Side-chain changes in an antibody Fv modelled against an MmcQ/YjbR family protein

The target is an MmcQ/YjbR family DNA-binding protein from Actinomycetes, or possibly one domain of it. Its sequence is: MATAQDVRTLALTLPRTEEALVRDQTKFRVGRIVYVALSRDERSMGFAFPREERVALIASEPEKYFMPVPSDERYNWVRVWLAPLDEDELTELVVGAWAMVVPKRLSADRLAQMEARARRDEPAAPVKEDGVGDD

The site is mostly helical and combines an acidic stretch, hydrophobic side chains and an arginine-bearing helix near the C-terminus. The binder is an antibody Fv, with these starting heavy and light sequences: VH: QVQLVQSGAEVKKPGASVKVSCKASGYIFKYIVINWMRQAPGQGLEWMGWINLEDDSTTYADKFQGRVTFTLDTSISTAYMELSRLRSDDTAVYYCARELALLNNGHLRKWGQGTLVTVSS VL: DVVMTQSPLSLPVTLGQPASISCRSSQSLLDSDGNNDLHWYLQKPGQSPQLLIYLASTRAWGVPDRFSGSGSGTDFTLKISRVEAEDVGVYYCMQTFRVPFTFGQGTKLEIK

Predicted structure:
């Protein structure tokens, strides 16, 4: 069962991550790009995720994953309730979101250290920028 | 919740091949690696190699000498391990396990339930 | 290949008493990020292995705090502060510093 503190602990281990509090929402970002944002009540989080795959993710567990607000639908962004997540699931979502917003060289170098694992191309769709849950 | 469900036990004769499946429940995230291990009866764990879901790249432990092949069918969320030219000392429980590729530290968080492969005449 | 050596191989323990398992590697497991690429698993009777400790000292979620890991480089220790009946099984250390990944021989913990 994941909590907001678990999100915070995990995200702050990832390179170049900064925590910010913006209008009562905790956000985790690389530079200006937010990759995880906790809801104000800290029961759910938004995270960077390829928007072309978002519908399939929600369909796989529709009581766990859900669409962002309509104004955010144009971004690579999706939301999840924290309580149903185990450690493996939370790690996969947060680290995957971080990988979308760091320089491609950084994520590829990290993988190559484990015996020439393949590098990945950058996602085509934009990730959510600063201002998730603002204004 | 992600679970790995493997195919059922198999009995094979020496010289045959076996193909073990490992199906992931739920959505398949592309930044994962499926590792394969085996455990002979009463013995310890042995790593066989991995397949990276991002690009289908594989790494095999040398001792399996080109006898093992890992494949994926992403349309059904399933990884496969095929071991050919079976010998009696290939009798073991075979496990798949999931690794998060971007953590770059190789620990295995979720394991399948295991598949007993018995090789006997 | 990195050789992982566990001791003891058999560990009878009185219920409620501490237990300690050693894992030694033939080469340093300290990676360039400053992590020790050494992980501990428990295989309970009739079950798949389950992760207990990763990166030498980090406890996986749901693992009781009576389990702790320590060590660096080549010498690693798993400790159980008070053994419970559910702790019975075979404990494995595993290195992921270098391919092929290798396991220790296993330590069978039993209640005597």
């Amino acid at each position: 069962m994941a909590t907001a503190q678990d999100v915070r602990t995990l995200a702050l281990t990832l390179p170049r991550t900064e925590e910010a509090l913006v209008r009562d929402q905790t956000k985790f970002r690389v530079g200006r790009i937010v990759y995880v944002a906790l809801s104000r009540d800290e029961r759910s989080m938004g995270f960077a995720f390829p928007r072309e795959e978002r519908v399939a993710l929600i369909a796989s567990e529709p009581e766990k994953y859900f669409m962002p607000v309509p104004s955010d639908e144009r971004y690579n962004w999706v939301r999840v309730w924290l309580a149903p997540l185990d450690e493996d699931e939370l790690t996969e979502l947060v680290v995957g979101a971080w990988a979308m917003v760091v320089p491609k060289r950084l994520s590829a170098d990290r993988l190559a250290q484990m015996e020439a694992r393949a590098r990945r191309d950058e996602p085509a769709a934009p990730v959510k920028e600063d201002g998730v849950g603002d204004d | 919740q992600v679970q790995l469900v493997q195919s059922g036990a198999e009995v094979k004769k020496p010289g045959a091949s076996v193909k073990v499946s490992c199906k992931a429940s739920g959505y398949i995230f592309k930044y994962i690696v499926i590792n394969w291990m085996r455990q002979a009866p009463g013995q310890g764990l042995e790593w066989m190699g991995w397949i990276n879901l991002e690009d289908d790249s594989t790494t095999y432990a040398d001792k399996f000498q080109g006898r093992v092949t890992f494949t994926l069918d992403t349309s059904i969320s399933t990884a496969y391990m095929e071991l050919s030219r079976l010998r009696s000392d290939d009798t073991a429980v075979y496990y798949c396990a999931r690794e998060l590729a971007l953590l770059n530290n190789g620990h295995l968080r979720k394991w399948g339930q295991g598949t007993l492969v018995t090789v006997s005449s | 290949d990195v050789v992982m050596t566990q001791s003891p191989l058999s560990l009878p323990v009185t219920l409620g008493q501490p237990a300690s398992i050693s894992c030694r590697s033939s080469q340093s497991l300290l990676d360039s990020d400053g992590n020790n690429d050494l992980h501990w698993y428990l295989q309970k009777p009739g079950q798949s292995p389950q992760l207990l400790i990763y990166l030498a000292s980090t406890r996986a979620w749901g693992v009781p705090d009576r389990f702790s890991g320590s060590g660096s480089g080549t010498d690693f220790t798993l400790k159980i502060s008070r053994v419970e009946a559910e702790d019975v099984g075979v404990y494995y250390c595993m290195q992921t510093f270098r391919v092929p990944f290798t396991f220790g021989q296993g330590t069978k913990l039993e209640i005597k």

Numbering runs sequentially along each chain and follows no antibody scheme. Binder residues are marked heavy or light, and all others belong to the target. Every effect on binding described here, like every structure, comes from calculation and has not been measured. Each candidate is made from, and compared with, the best design so far, called the baseline.

What does heavy R98→H, in CDR-H3, do to the starting design?

It is predicted to destabilize the complex greatly, and the baseline keeps arginine. Heavy R98 forms a salt bridge with target E92 in the acidic stretch, whereas the histidine variant cannot be placed on the target with confidence. Histidine is shorter and mostly uncharged at neutral pH, so it probably lacks both the reach and the charge for this pairing.

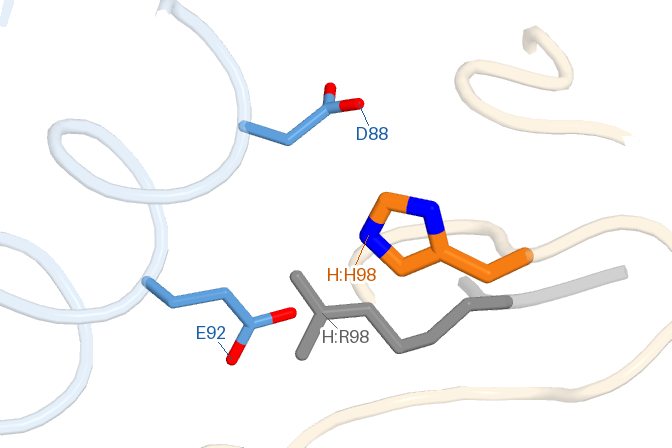
Heavy R98→H beside target D88 and E92, with the old side chain in gray, the new one in orange and target residues in blue. These views use one predicted model apiece and draw its polar contacts as dashes; a bond that most other predictions lack is treated as absent in the text.

How does heavy E54→Y, in CDR-H2, compare with the baseline?

The modelled interaction gets stronger, and this candidate becomes the baseline. The glutamate has no consistent partner on the target, while the tyrosine rests against target L111 on the helix near the C-terminus. The likely benefit is that an aromatic ring can cover a hydrophobic side chain that a carboxylate has little reason to approach.

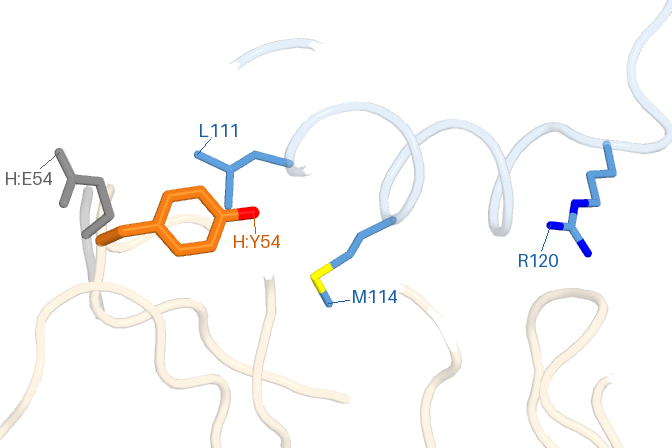
Heavy E54→Y with target L111, M114 and R120.

What follows from heavy N104→P in CDR-H3?

The calculation rates it about level with the baseline, so the asparagine stays. Heavy N104 touches target Q113 and hydrogen bonds both to it and to the backbone of M114. Proline gives up those bonds but lies against Q113 and M114, and the position keeps its backbone hydrogen bond to target R117. Nearby, heavy L100 loses contact with target D88. Nonpolar contact seems roughly to make up for what is lost.

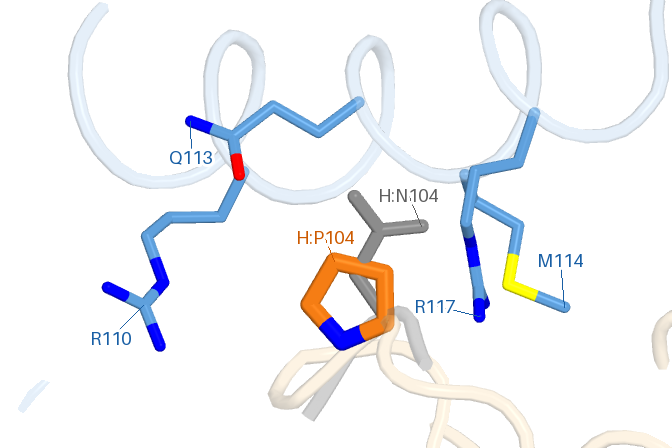
Heavy N104→P with target R110, Q113, M114 and R117.

What happens when light F97→W and light R98→N are made together in CDR-L3?

The pair is strongly disfavored by the calculation and is not carried forward. In the baseline, light F97 leans on target R120 and hydrogen bonds to it through the backbone, while light R98 touches target R120 and D121. The candidate has no dependable modelled arrangement. A bulkier ring or a shorter, neutral neighbor could each upset these contacts, and their effects cannot be separated here.

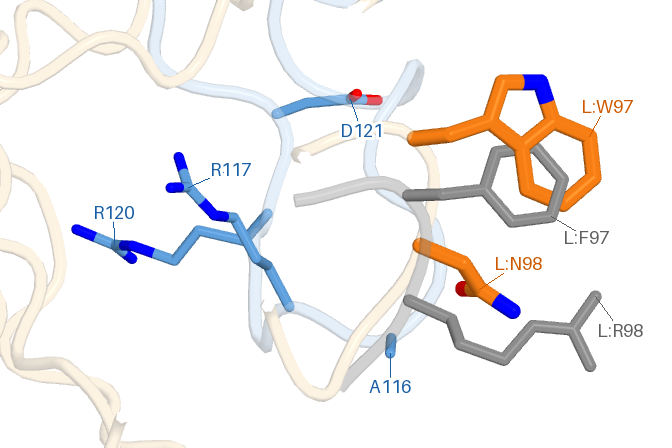
Light F97→W and light R98→N with target A116, R117, R120 and D121.

How does the framework change light Y54→I fare?

The modelled interaction gets much weaker, so tyrosine remains. Light Y54 hydrogen bonds to target E87, which isoleucine, shorter and without a hydroxyl, only grazes. Elsewhere, heavy N104 loses its hydrogen bond to target Q113 and light F97 no longer leans on target R120, although heavy N105 gains a backbone hydrogen bond to target R117. This pattern suggests that the bond to E87 helps position the Fv as a whole.

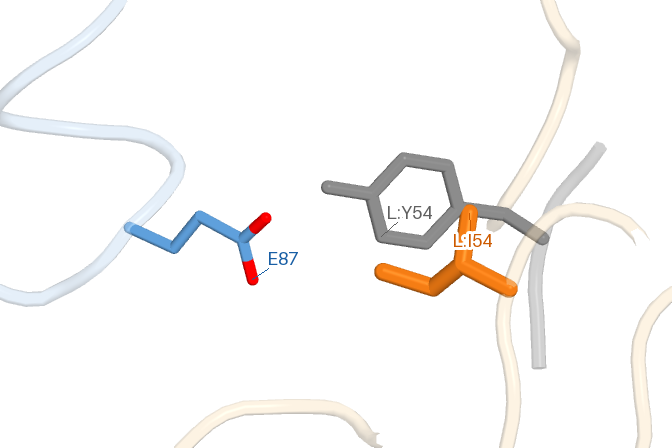
Light Y54→I with target E87.

What is the effect of heavy L102→H in CDR-H3?

A large destabilization of the complex is predicted, and the baseline stands. The leucine sits against target V95 and L111, while its backbone hydrogen bonds to target R110. With histidine, the calculation finds no reliable way to seat the binder. A flat, polar ring is probably a poor substitute for an aliphatic side chain between these two hydrophobic residues.

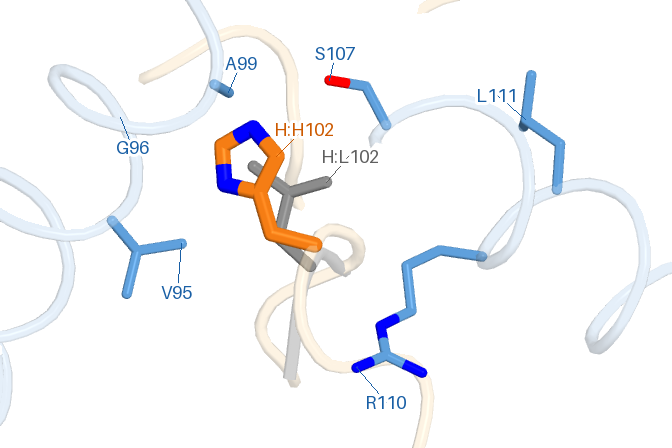
Heavy L102→H with target V95, G96, A99, S107, R110 and L111.

What comes of combining heavy W50→V and heavy Y54→V in CDR-H2?

The calculation heavily disfavors this candidate, and both aromatic residues stay. Heavy W50 contacts target M114 and heavy Y54 contacts target L111, about one helical turn apart. With two valines, the binder's placement becomes uncertain. Valine is hydrophobic too, but may be too short to reach this helix. Since the changes come together, neither can be assigned the loss alone.

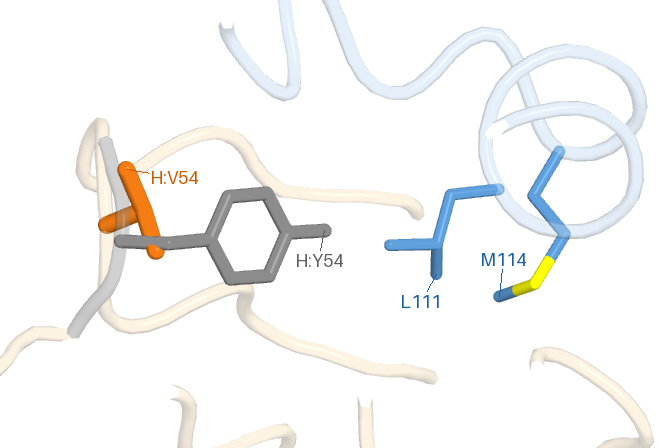
Heavy Y54→V with target L111 and M114.

How does the complex respond to heavy F29→G in CDR-H1?

The change is predicted to destabilize it and is set aside. The phenylalanine nestles among target F49, L57, E92 and L93, whereas glycine keeps only a faint contact with E92. Heavy Y27 picks up contacts with target E92 and L93, but gives up its hydrogen bond to E53 and its contact with A56. The neighboring ring appears to fill part of the vacancy at the expense of its own interactions.

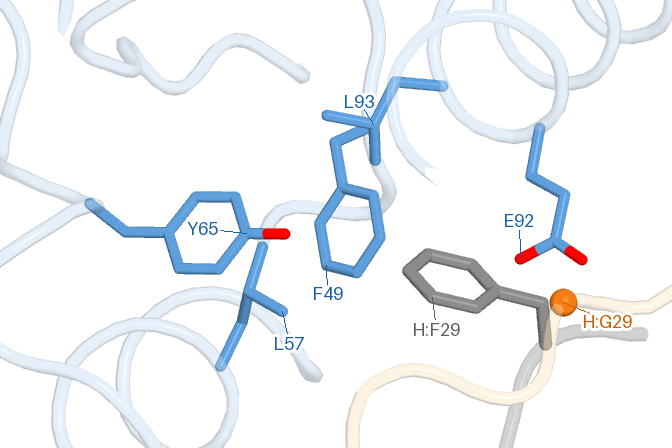
Heavy F29→G with target F49, L57, Y65, E92 and L93.

Where does heavy L103→Y, in CDR-H3, leave the design?

Its modelled interaction is far weaker than that of the baseline, which retains leucine. Heavy L103 lies against target T91, and the tyrosine variant yields no trustworthy geometry to compare. The longer, rigid ring and its hydroxyl may not fit here, though the leucine's modest contact does not by itself explain so large a loss.

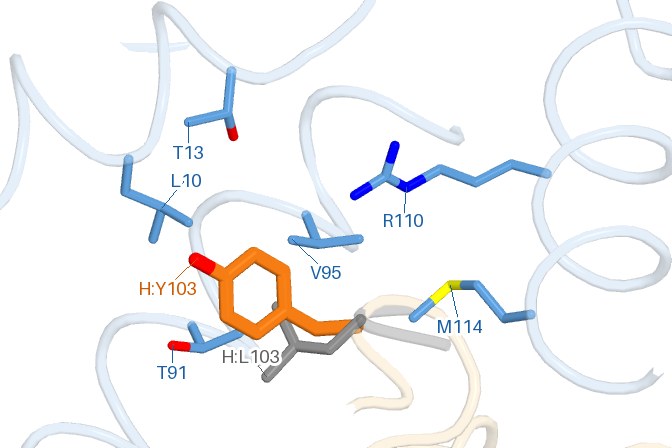
Heavy L103→Y with target L10, T13, T91, V95, R110 and M114.

What do heavy L102→D and heavy K110→Y, both in CDR-H3, do as a pair?

They are predicted to destabilize the complex severely, and neither is kept. In the baseline, heavy L102 meets target V95 and L111, while heavy K110 forms a salt bridge with target D86 and touches D88. The candidate's contacts cannot be modelled with confidence. Aspartate would bring a charge into a hydrophobic spot, and tyrosine would remove one that complements the acidic stretch. Either could be costly, and the earlier histidine result makes the first plausible without isolating it.

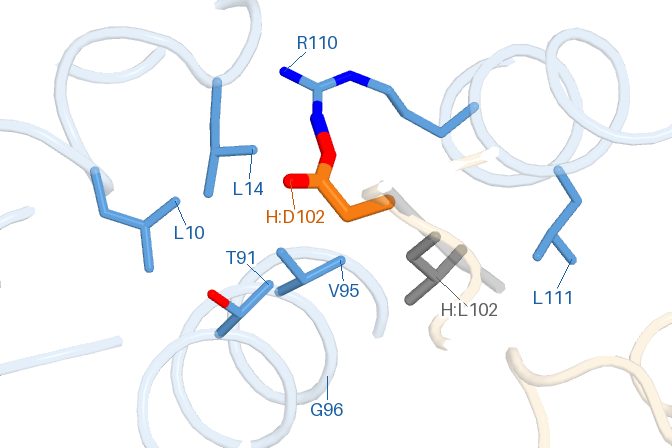
Heavy L102→D with target L10, L14, T91, V95, G96, R110 and L111.

How does the calculation judge heavy R109→F in CDR-H3?

It favors the change, which joins heavy Y54 in the baseline. The arginine lies along target E87 and D88 and forms salt bridges with both. Phenylalanine covers the same residues without a charge, and the adjacent heavy K110 gains a salt bridge with D88. Exposed salt bridges often yield little once the cost of shedding water is paid, so one reading is that the ring preserves the useful surface contact while the lysine takes over part of the charge pairing.

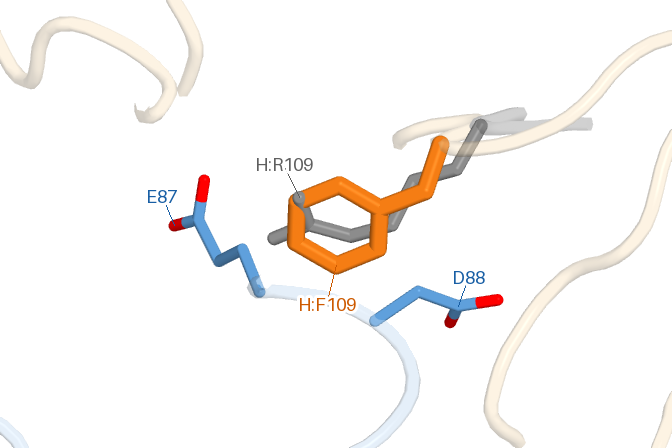
Heavy R109→F with target E87 and D88.

What results from heavy V33→Y in CDR-H1?

The modelled interaction gets weaker, and valine is retained. Heavy V33 touches target M114, but tyrosine meets target R110 instead, and the binder shifts. Heavy Y31 moves from target L111 to L106, and heavy W50 leaves target M114 and A118 for R110 and L111. The larger side chain probably does not fit the valine's space and displaces its neighbors along the helix.

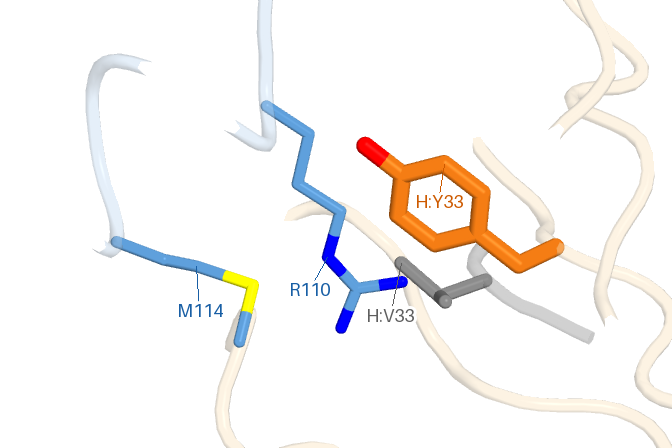
Heavy V33→Y with target R110 and M114.

What does light Y54→L, in the framework, do to this baseline?

It is sharply disfavored by the calculation and is dropped. The tyrosine both touches target E87 and hydrogen bonds to it, while the leucine variant settles into no convincing position. Leucine and isoleucine differ in branching yet fare alike, which points to something both lack: the tyrosine's hydroxyl, its ring or its reach.

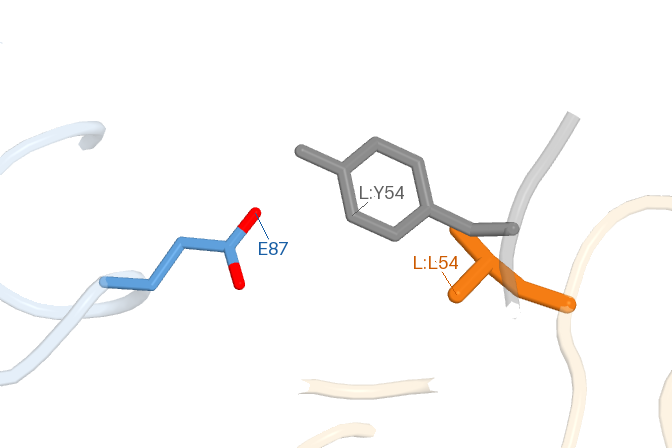
Light Y54→L with target E87.

How does heavy N104→P, in CDR-H3, fare together with light F101→Y in CDR-L3?

The combination is predicted to stabilize the complex, and both changes enter the baseline. Light F101 only brushes target R117, whereas tyrosine, with its added hydroxyl, hydrogen bonds to it. The proline again gives up the asparagine's hydrogen bonds to target Q113 and M114, lies against R110, Q113 and M114, and keeps the backbone bond to R117. Heavy L102 gains contact with target A99, while heavy L103 parts from target T91. Proline alone makes little difference on an earlier baseline, so the new bond to R117 is a plausible source of the gain. The tyrosine is not tried alone, however, and the two changes may cooperate.

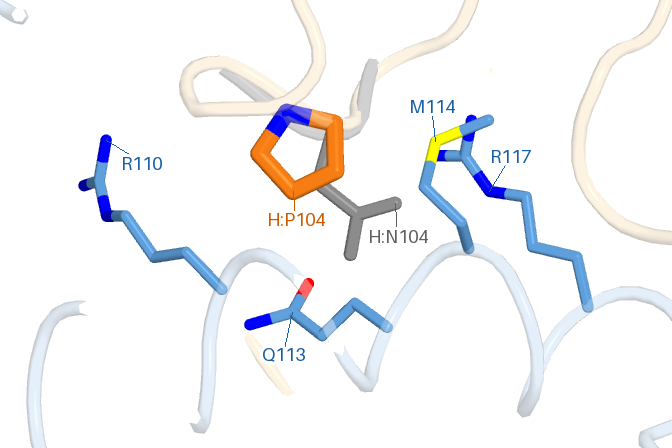
Heavy N104→P with target R110, Q113, M114 and R117.

What is the effect of heavy F109→R, in CDR-H3, in this setting?

The modelled interaction weakens, so phenylalanine stays. Arginine still touches target E87 and D88 and restores a salt bridge with E87. However, heavy K110 loses its salt bridge with target D88, and heavy L102 loses contact with target A99. The comparison now agrees in both directions, suggesting that an added charge pair can be worth less than the nearby contacts it disturbs.

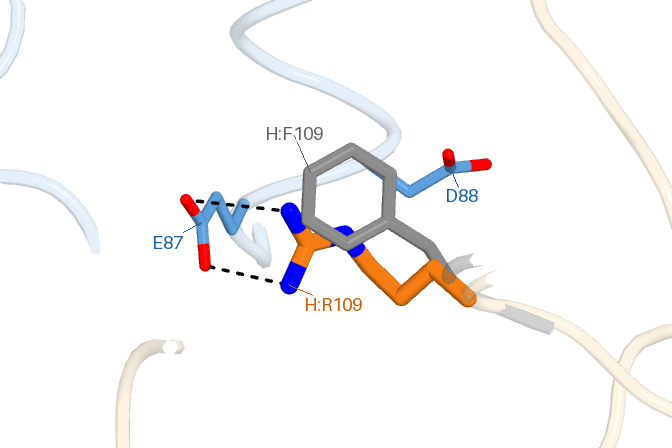
Heavy F109→R with target E87 and D88.

The best design in the series carries heavy E54→Y, heavy N104→P, heavy R109→F and light F101→Y, and its modelled interaction is far stronger than that of the start. Its sequences are: VH: QVQLVQSGAEVKKPGASVKVSCKASGYIFKYIVINWMRQAPGQGLEWMGWINLYDDSTTYADKFQGRVTFTLDTSISTAYMELSRLRSDDTAVYYCARELALLPNGHLFKWGQGTLVTVSS VL: DVVMTQSPLSLPVTLGQPASISCRSSQSLLDSDGNNDLHWYLQKPGQSPQLLIYLASTRAWGVPDRFSGSGSGTDFTLKISRVEAEDVGVYYCMQTFRVPYTFGQGTKLEIK

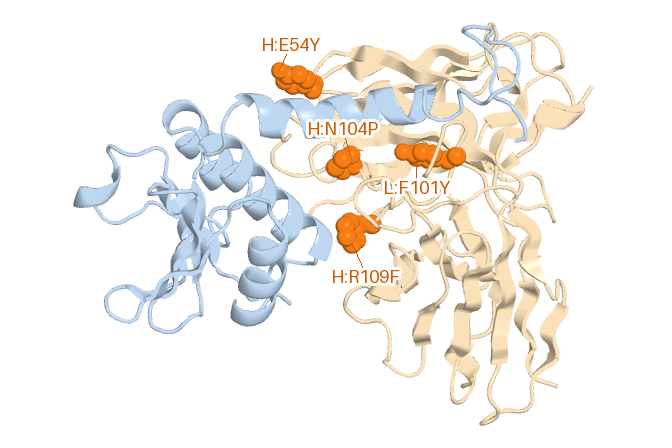
The whole final complex, with the target in pale blue, the binder in pale orange and the side chains that differ from the start as orange spheres.

What, then, does this target want from a binder?

Along the acidic stretch, the predictions favor positive charge at particular positions. In the confidently modelled final complex, heavy R98 pairs with target D88 and E92, and heavy K110 with target D86 and D88, although the lysine is never varied alone. At heavy 109, phenylalanine is preferred to arginine despite the acidic surroundings. Target E87 is best served by a hydrogen-bonding tyrosine at light 54, and it also meets light W61, whose contribution is untested.

On the hydrophobic surfaces, the predictions favor a ring at heavy 29 against target F49, L57 and L93, and leucine at heavy 102 against target V95, A99 and L111, with another leucine at heavy 103. The favored design covers target L111 and M114 with aromatic residues at heavy 54 and 50 and a small valine at heavy 33. Farther along that helix, it combines proline at heavy 104 with a tyrosine at light 101 that hydrogen bonds to target R117.

The predictions argue against histidine at heavy 98, polar or charged residues at heavy 102, aliphatic replacements at light 54, glycine at heavy 29, and tyrosine at heavy 33 or 103. They also disfavor shrinking both CDR-H2 aromatics at once, and making light F97→W together with light R98→N.